Reshaping a minibinder for a cyanobacterial ribbon-helix-helix protein

The target is a 56B-like ribbon-helix-helix domain-containing protein from Cyanophyceae, possibly just one domain of it: MKLSSKCNDCCLVSKKEEEELVVVKGAVPSYLKLRFKVLCAQQGLKMSSVIEELLKRWIQAGGPISTSLPPDEDSEDVKGYVPKSLKLQFKVLCTQQRVKMRHVLYQIINEWVQTDGFLD

The starting design is a minibinder of 67 residues: QPPPSPAELARLRRRLEAYLARFVRNGGDEYQEEDRRGFRELDRRMGAAAFDQTLREFAERRRRQQQ

The site is a helical stretch of the target running from Ser30 to Gln43, together with the residues just after it and the more distant Asp74. Target Leu34, Val38 and Ala41 form a hydrophobic strip, bordered by Tyr31, Arg35, Lys37 and Gln42. The binder meets this surface with three helices and a loop.

All structures and binding outcomes here are computed predictions, and none has been measured. Each step changes the working design, meaning the best one so far, and is compared with it.

Q: In step 1, is the p.Arg36Tyr variant predicted to bind more tightly than the starting design?

A: No, it is predicted to bind much less tightly. Binder Arg36, in helix 2, lies against target Ala41 and Gln42. The variant cannot be placed reliably on the target, so its contacts are unknown. A rigid ring may fit the end of the target helix less easily than a flexible chain.

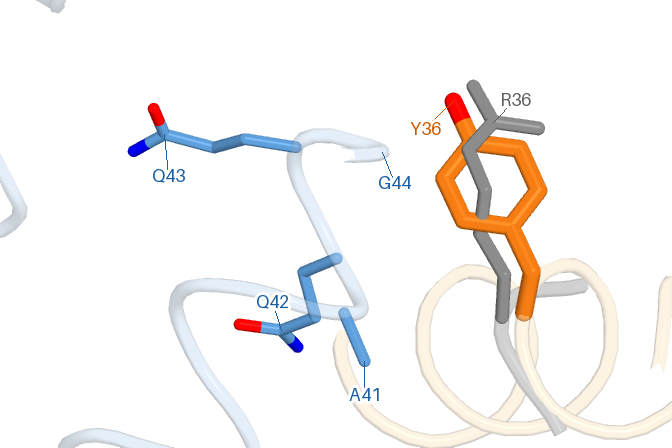
Binder p.Arg36Tyr beside target Ala41, Gln42, Gln43 and Gly44, with the old side chain gray, the new one orange and target residues blue. Each close-up shows one of several predicted models, with close polar atoms joined by dashes; the text counts only contacts that most of the models share.

Q: Would you expect p.Asp52Tyr, in step 2, to help this binder engage the target?

A: No, it is expected to hinder engagement. Binder Asp52, in helix 3, forms a salt bridge with target Arg35. Tyrosine has no negative charge to offer that arginine, a plausible reason for the loss, although the variant's position is too uncertain to confirm it.

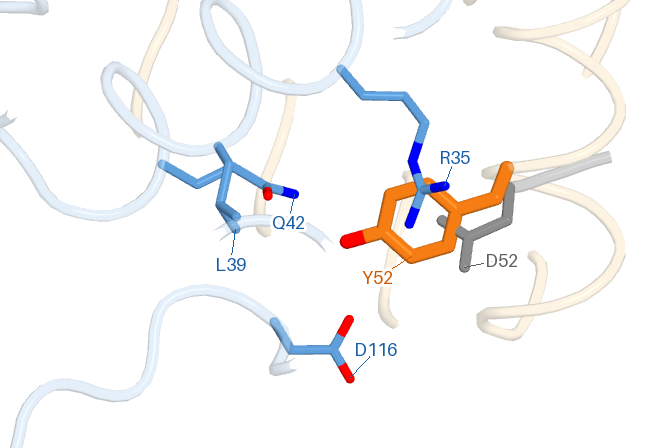
Binder p.Asp52Tyr with target Arg35, Leu39, Gln42 and Asp116.

Q: Should step 3's p.Leu20Phe be avoided?

A: Yes, predicted binding drops. Binder Leu20, in helix 1, rests against target Leu34. Phenylalanine is also hydrophobic, but it is larger and flatter and may crowd this spot. No dependable model of the complex emerges to test that idea.

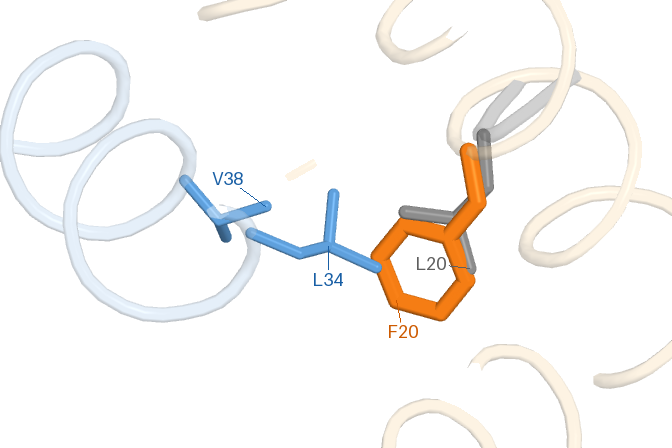
Binder p.Leu20Phe near target Leu34 and Val38.

Q: What's the binding outcome of p.Arg36Gln/p.Gly38Leu/p.Thr54Val in step 4?

A: A predicted improvement, and this becomes the working design. Binder Gln36 keeps arginine's packing against target Ala41 and Gln42 and adds a hydrogen bond to the Gln42 backbone, a job that suits an amide. Binder positions 38, in helix 2, and 54, in helix 3, have no lasting target contact before or after, though replacing glycine often steadies a helix.

Elsewhere, binder Tyr31 gains contact with target Leu45 and binder Phe39 with target Ala41, while binder Leu20 loses its packing against target Leu34. This step alone cannot divide the credit among the three changes.

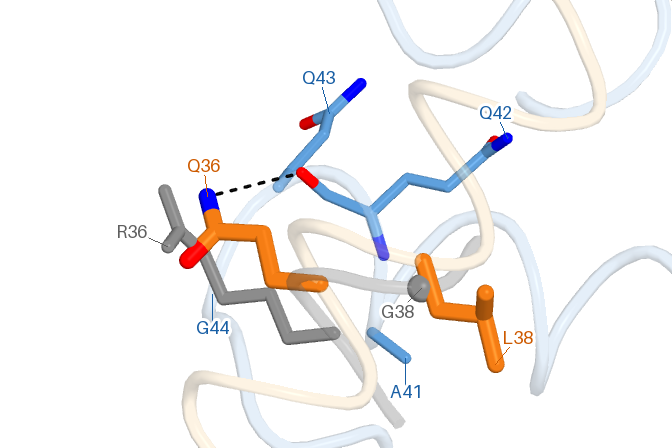
Binder p.Arg36Gln/p.Gly38Leu with target Ala41 through Gly44.

Q: True or false: p.Asp35Tyr, in step 5, strengthens predicted binding.

A: True, predicted binding improves, and the change is kept. Neither residue at this helix 2 position holds a contact with the target. Meanwhile, binder Asp29 loses its packing against target Met47 and its hydrogen bonds to the backbones of target Met47 and Ser48. The contacts do not explain the gain.

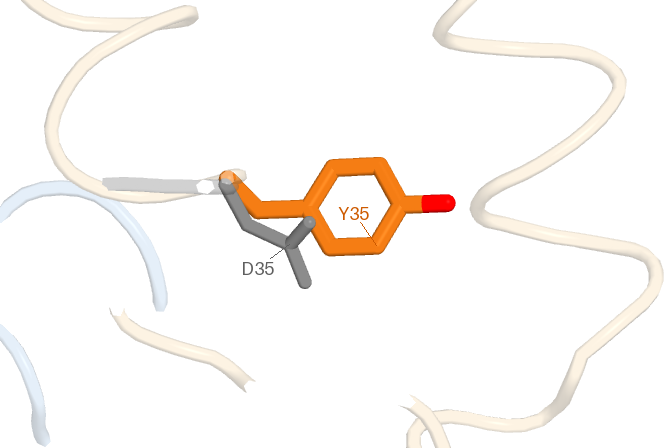
Binder p.Asp35Tyr, with no target residue near enough to draw.

Q: In step 6, is the p.Arg15Gln/p.Asp29Gly variant predicted to bind more tightly than the working design?

A: Yes, it is predicted to bind much more tightly, and both changes carry forward. Binder position 15, in helix 1, stays out of regular contact. In the loop, binder Asp29 by now has no stable partner, while Gly29 just brushes target Lys37, Leu45 and Met47. Shedding an unpaired charge or letting the loop bend more freely could help, but the two changes are not tested separately.

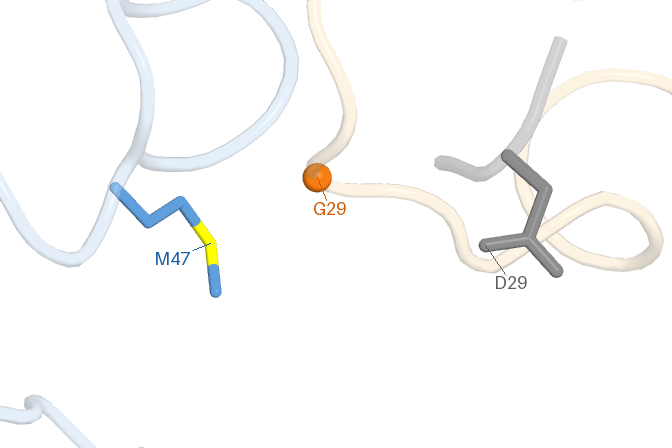
Binder p.Asp29Gly near target Met47, with the old binder overlaid on the new pose.

Q: Would you expect p.Phe23Trp, in step 7, to help engagement?

A: No, it is expected to hinder engagement badly. Binder Phe23, in helix 1, sits against target Lys37, Val38 and Ala41, and tryptophan touches the same residues. However, binder Arg56 loses a hydrogen bond to target Tyr31. The larger ring may shift how the binder sits, though the local contacts reveal no cause.

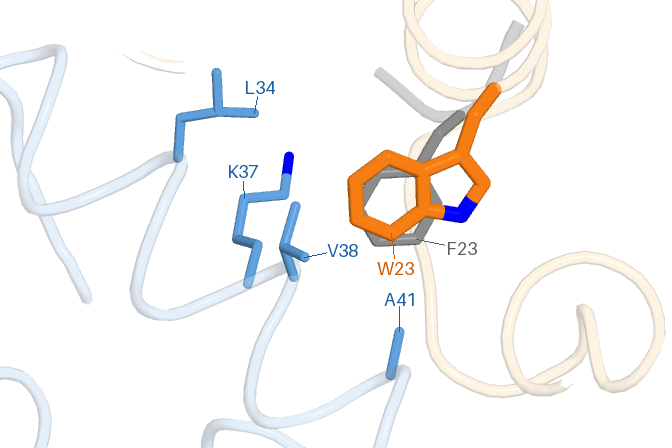
Binder p.Phe23Trp among target Leu34, Lys37, Val38 and Ala41.

Q: Should step 8's p.Gln36Arg be avoided?

A: Yes, predicted binding drops sharply. The restored arginine still lies against target Ala41 and Gln42, but it lacks glutamine's hydrogen bond to the Gln42 backbone. This reversal isolates one change from step 4 and shows that binder Gln36 matters in the working design, probably through that bond.

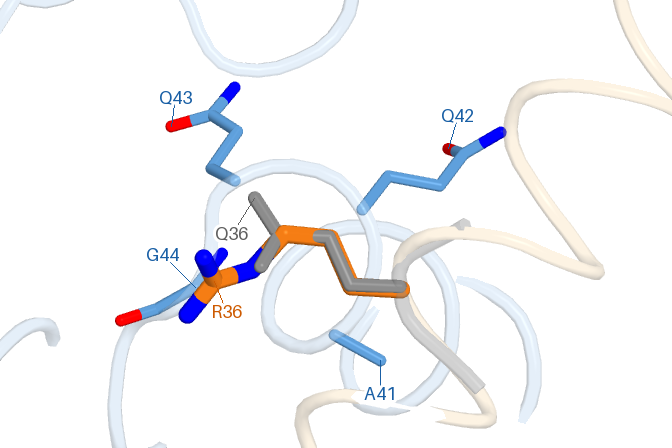
Binder p.Gln36Arg beside target Ala41 through Gly44, with the old binder overlaid on the new pose.

Q: What's the binding outcome of p.Gly29Tyr/p.Arg63Lys in step 9?

A: A predicted reduction. Tyrosine at binder position 29 gives up glycine's faint loop contacts. In helix 3, binder Lys63 keeps arginine's contact with target Asp74 and adds a salt bridge to it, while binder Arg56 loses its hydrogen bond to target Tyr31. Either change could be responsible, and a new salt bridge evidently does not guarantee a better design.

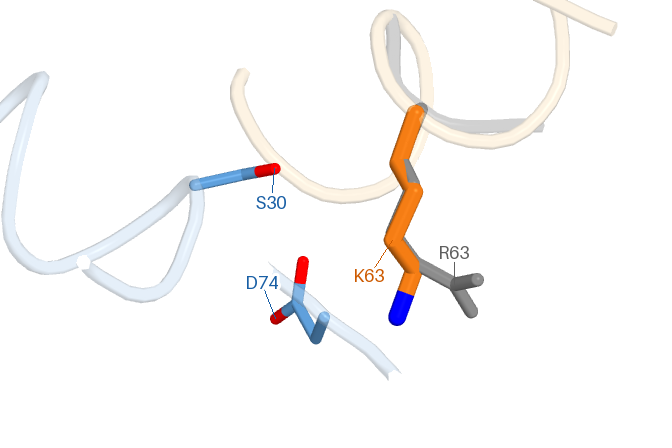
Binder p.Arg63Lys with target Ser30 and Asp74.

Q: True or false: p.Gly29Ala/p.Asp43Glu, in step 10, strengthens predicted binding.

A: False; predicted binding is essentially unchanged, so the working design stays. Binder Ala29 loses glycine's light contacts, and binder Tyr31 picks up target Lys46. In helix 2, binder Glu43 preserves aspartate's hydrogen bond to target Gln42. A longer side chain seems tolerable here when it ends in the same carboxylate, although the two changes could be offsetting each other.

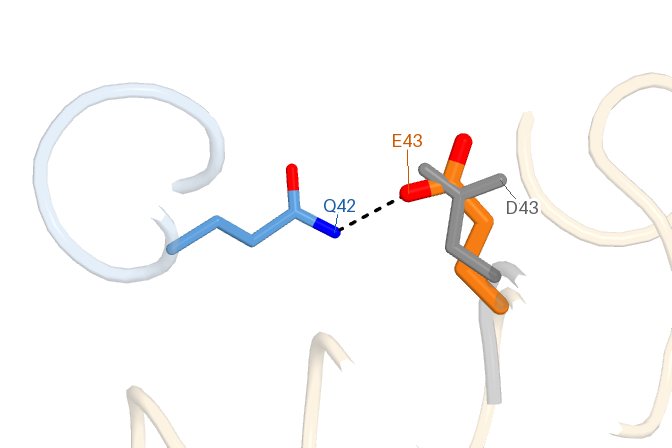
Binder p.Asp43Glu beside target Gln42.

Q: In step 11, is the p.Phe23Met/p.Asp43Leu variant predicted to bind more tightly than the working design?

A: No, its predicted binding is far weaker. Binder Met23 keeps contact with target Lys37 but loses Val38 and Ala41, which the ring covers. Binder Leu43 only grazes target Gln42, and its side chain cannot form aspartate's hydrogen bond. The bond from binder Arg56 to target Tyr31 also goes. A new salt bridge from binder Arg62 to target Glu76 apparently cannot make up for these losses.

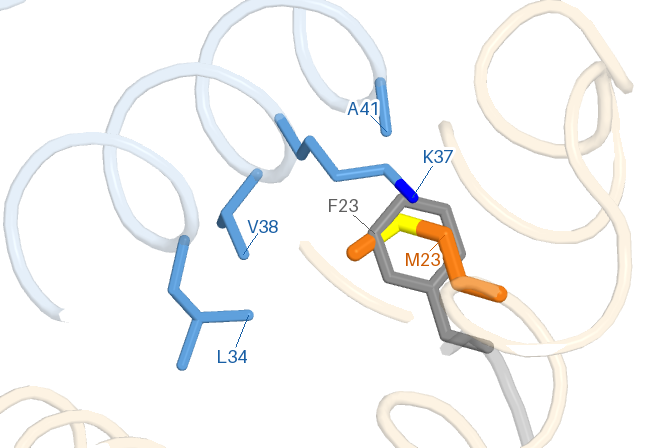
Binder p.Phe23Met among target Leu34, Lys37, Val38 and Ala41.

Q: Would you expect p.Gly28Gln/p.Phe51Tyr/p.Leu55Val, in step 12, to help engagement?

A: No, it is expected to hinder engagement severely. In the working design, loop residue Gly28 skims target Lys37. From binder helix 3, Phe51 meets target Val38, and Leu55 spans target Leu34, Arg35 and Val38. Adding a hydroxyl and shortening the leucine could spoil this hydrophobic fit, but with three changes and no trustworthy placement, the cause remains open.

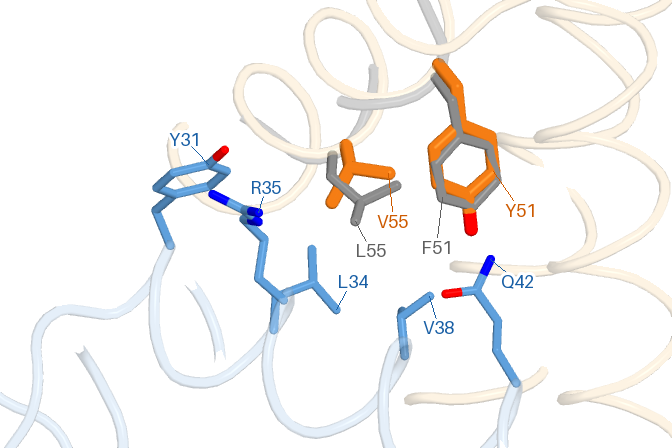
Binder p.Phe51Tyr/p.Leu55Val overlaid on the earlier pose, near target Tyr31, Leu34, Arg35, Val38 and Gln42.

Q: Should step 13's p.Asp43Ser be avoided?

A: Yes, predicted binding falls steeply. Binder Ser43 hardly reaches target Gln42, and the hydrogen bond disappears, although binder Leu55 gains contact with target Tyr31. Together with the glutamate and leucine variants, this suggests that position 43 needs a hydrogen bond acceptor with enough reach.

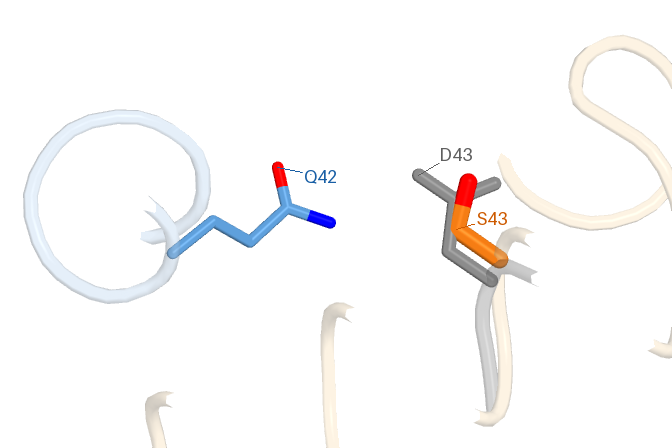
Binder p.Asp43Ser beside target Gln42.

Q: What's the binding outcome of p.Leu20Asp/p.Gln36His in step 14?

A: A large predicted reduction. Binder Leu20 lightly touches target Leu34 and Val38, while binder Gln36 supplies packing and a backbone hydrogen bond at the end of the target helix. The variant's contacts cannot be assigned with confidence. A charge in hydrophobic surroundings may be costly, and histidine may fail to reproduce glutamine's geometry.

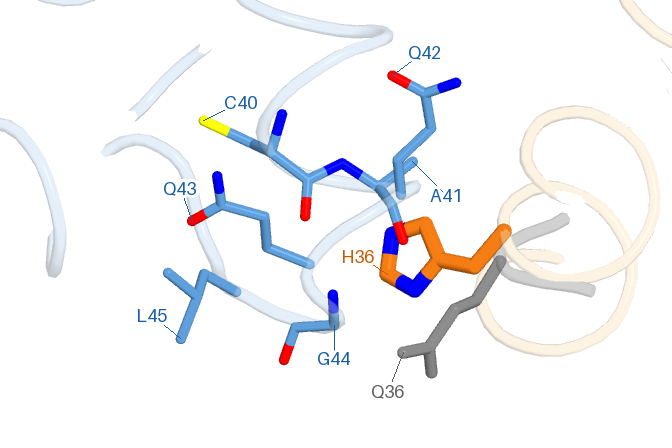
Binder p.Gln36His overlaid on the earlier pose, with target Cys40 through Leu45.

Q: True or false: p.Phe23Leu/p.Tyr31Gly/p.Leu55Glu, in step 15, strengthens predicted binding.

A: False; predicted binding gets much weaker. The changes remove binder Phe23's ring from the hydrophobic strip, take away the loop tyrosine that rests on target Gly44, and put a charge where binder Leu55 covers target Leu34 and Val38. Any of these could hurt, and no reliable arrangement of the complex is available to distinguish them.

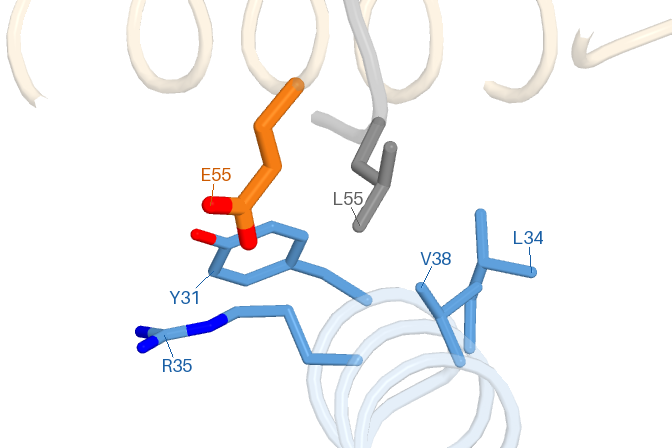
Binder p.Leu55Glu overlaid on the earlier pose, with target Tyr31, Leu34, Arg35 and Val38.

Q: In step 16, is the p.Gln36Ser variant predicted to bind more tightly than the working design?

A: No, it is predicted to bind far less tightly. Binder Ser36 forms hydrogen bonds to the backbones of target Ala41 and Gln42 but loses glutamine's packing against them. Arginine offers packing without the bond, and serine offers bonds without the packing, so this position seems to need both.

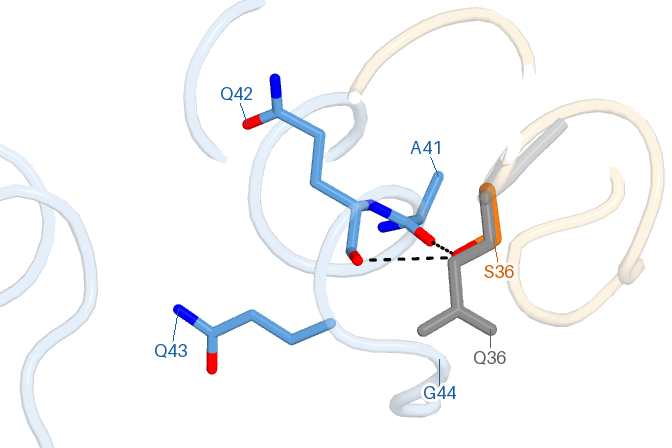
Binder p.Gln36Ser beside target Ala41 through Gly44.

Q: Would you expect p.Arg40Gln/p.Arg56Trp, in step 17, to help engagement?

A: No, it is expected to hinder engagement greatly. Binder Arg40, in helix 2, leans on target Gln42, and binder Arg56, in helix 3, both lies against target Tyr31 and hydrogen bonds to it. The variant docks differently, with its Gln40 against target Leu34 and its Trp56 lacking any stable contact. One or both arginines may help set the binder's orientation.

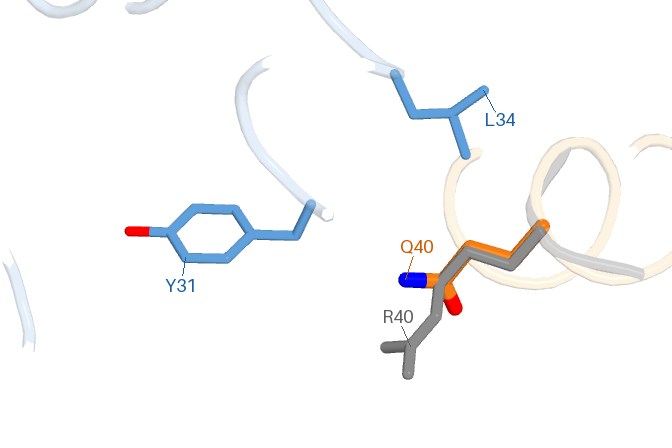
Binder p.Arg40Gln with target Tyr31 and Leu34, the old binder overlaid on the new pose.

The best design overall comes from step 6. It carries p.Arg15Gln/p.Asp29Gly/p.Asp35Tyr/p.Arg36Gln/p.Gly38Leu/p.Thr54Val and is predicted to bind far better than the start, with a confidently modelled interface.

Its sequence is: QPPPSPAELARLRRQLEAYLARFVRNGGGEYQEEYQRLFRELDRRMGAAAFDQVLREFAERRRRQQQ

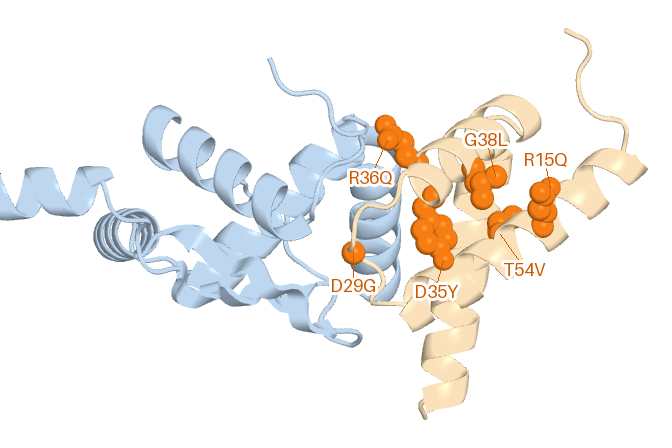
The whole final complex, with the target pale blue, the binder pale orange and side chains that differ from the start as orange spheres.

The predictions favor a closely fitted hydrophobic cover over target Leu34, Val38 and Ala41, supplied by binder Phe23, Phe39, Phe51, Leu55, Phe58 and Ala59. Extra bulk is not rewarded where it is tested alone: phenylalanine beats tryptophan at binder position 23, and leucine beats phenylalanine at 20.

Around that strip, they favor polar groups with the reach to meet their partners. Target Gln42 is best served by glutamine at binder position 36 and a carboxylate at 43. Binder Asp52 pairs with target Arg35, and binder Arg40, Arg56 and Arg63 meet target Gln42, Tyr31 and Asp74 respectively, though none of these arginines is tested alone. Binder Tyr35, and Gly29 together with Gln15, are also favored despite little or no direct contact.

On these predictions, avoid shortening binder positions 36 or 43 to serine, putting arginine or a ring at 36, or trading the charge at 52 for tyrosine. Be wary, too, of acidic side chains at 20 and 55, though that evidence comes only from combined changes.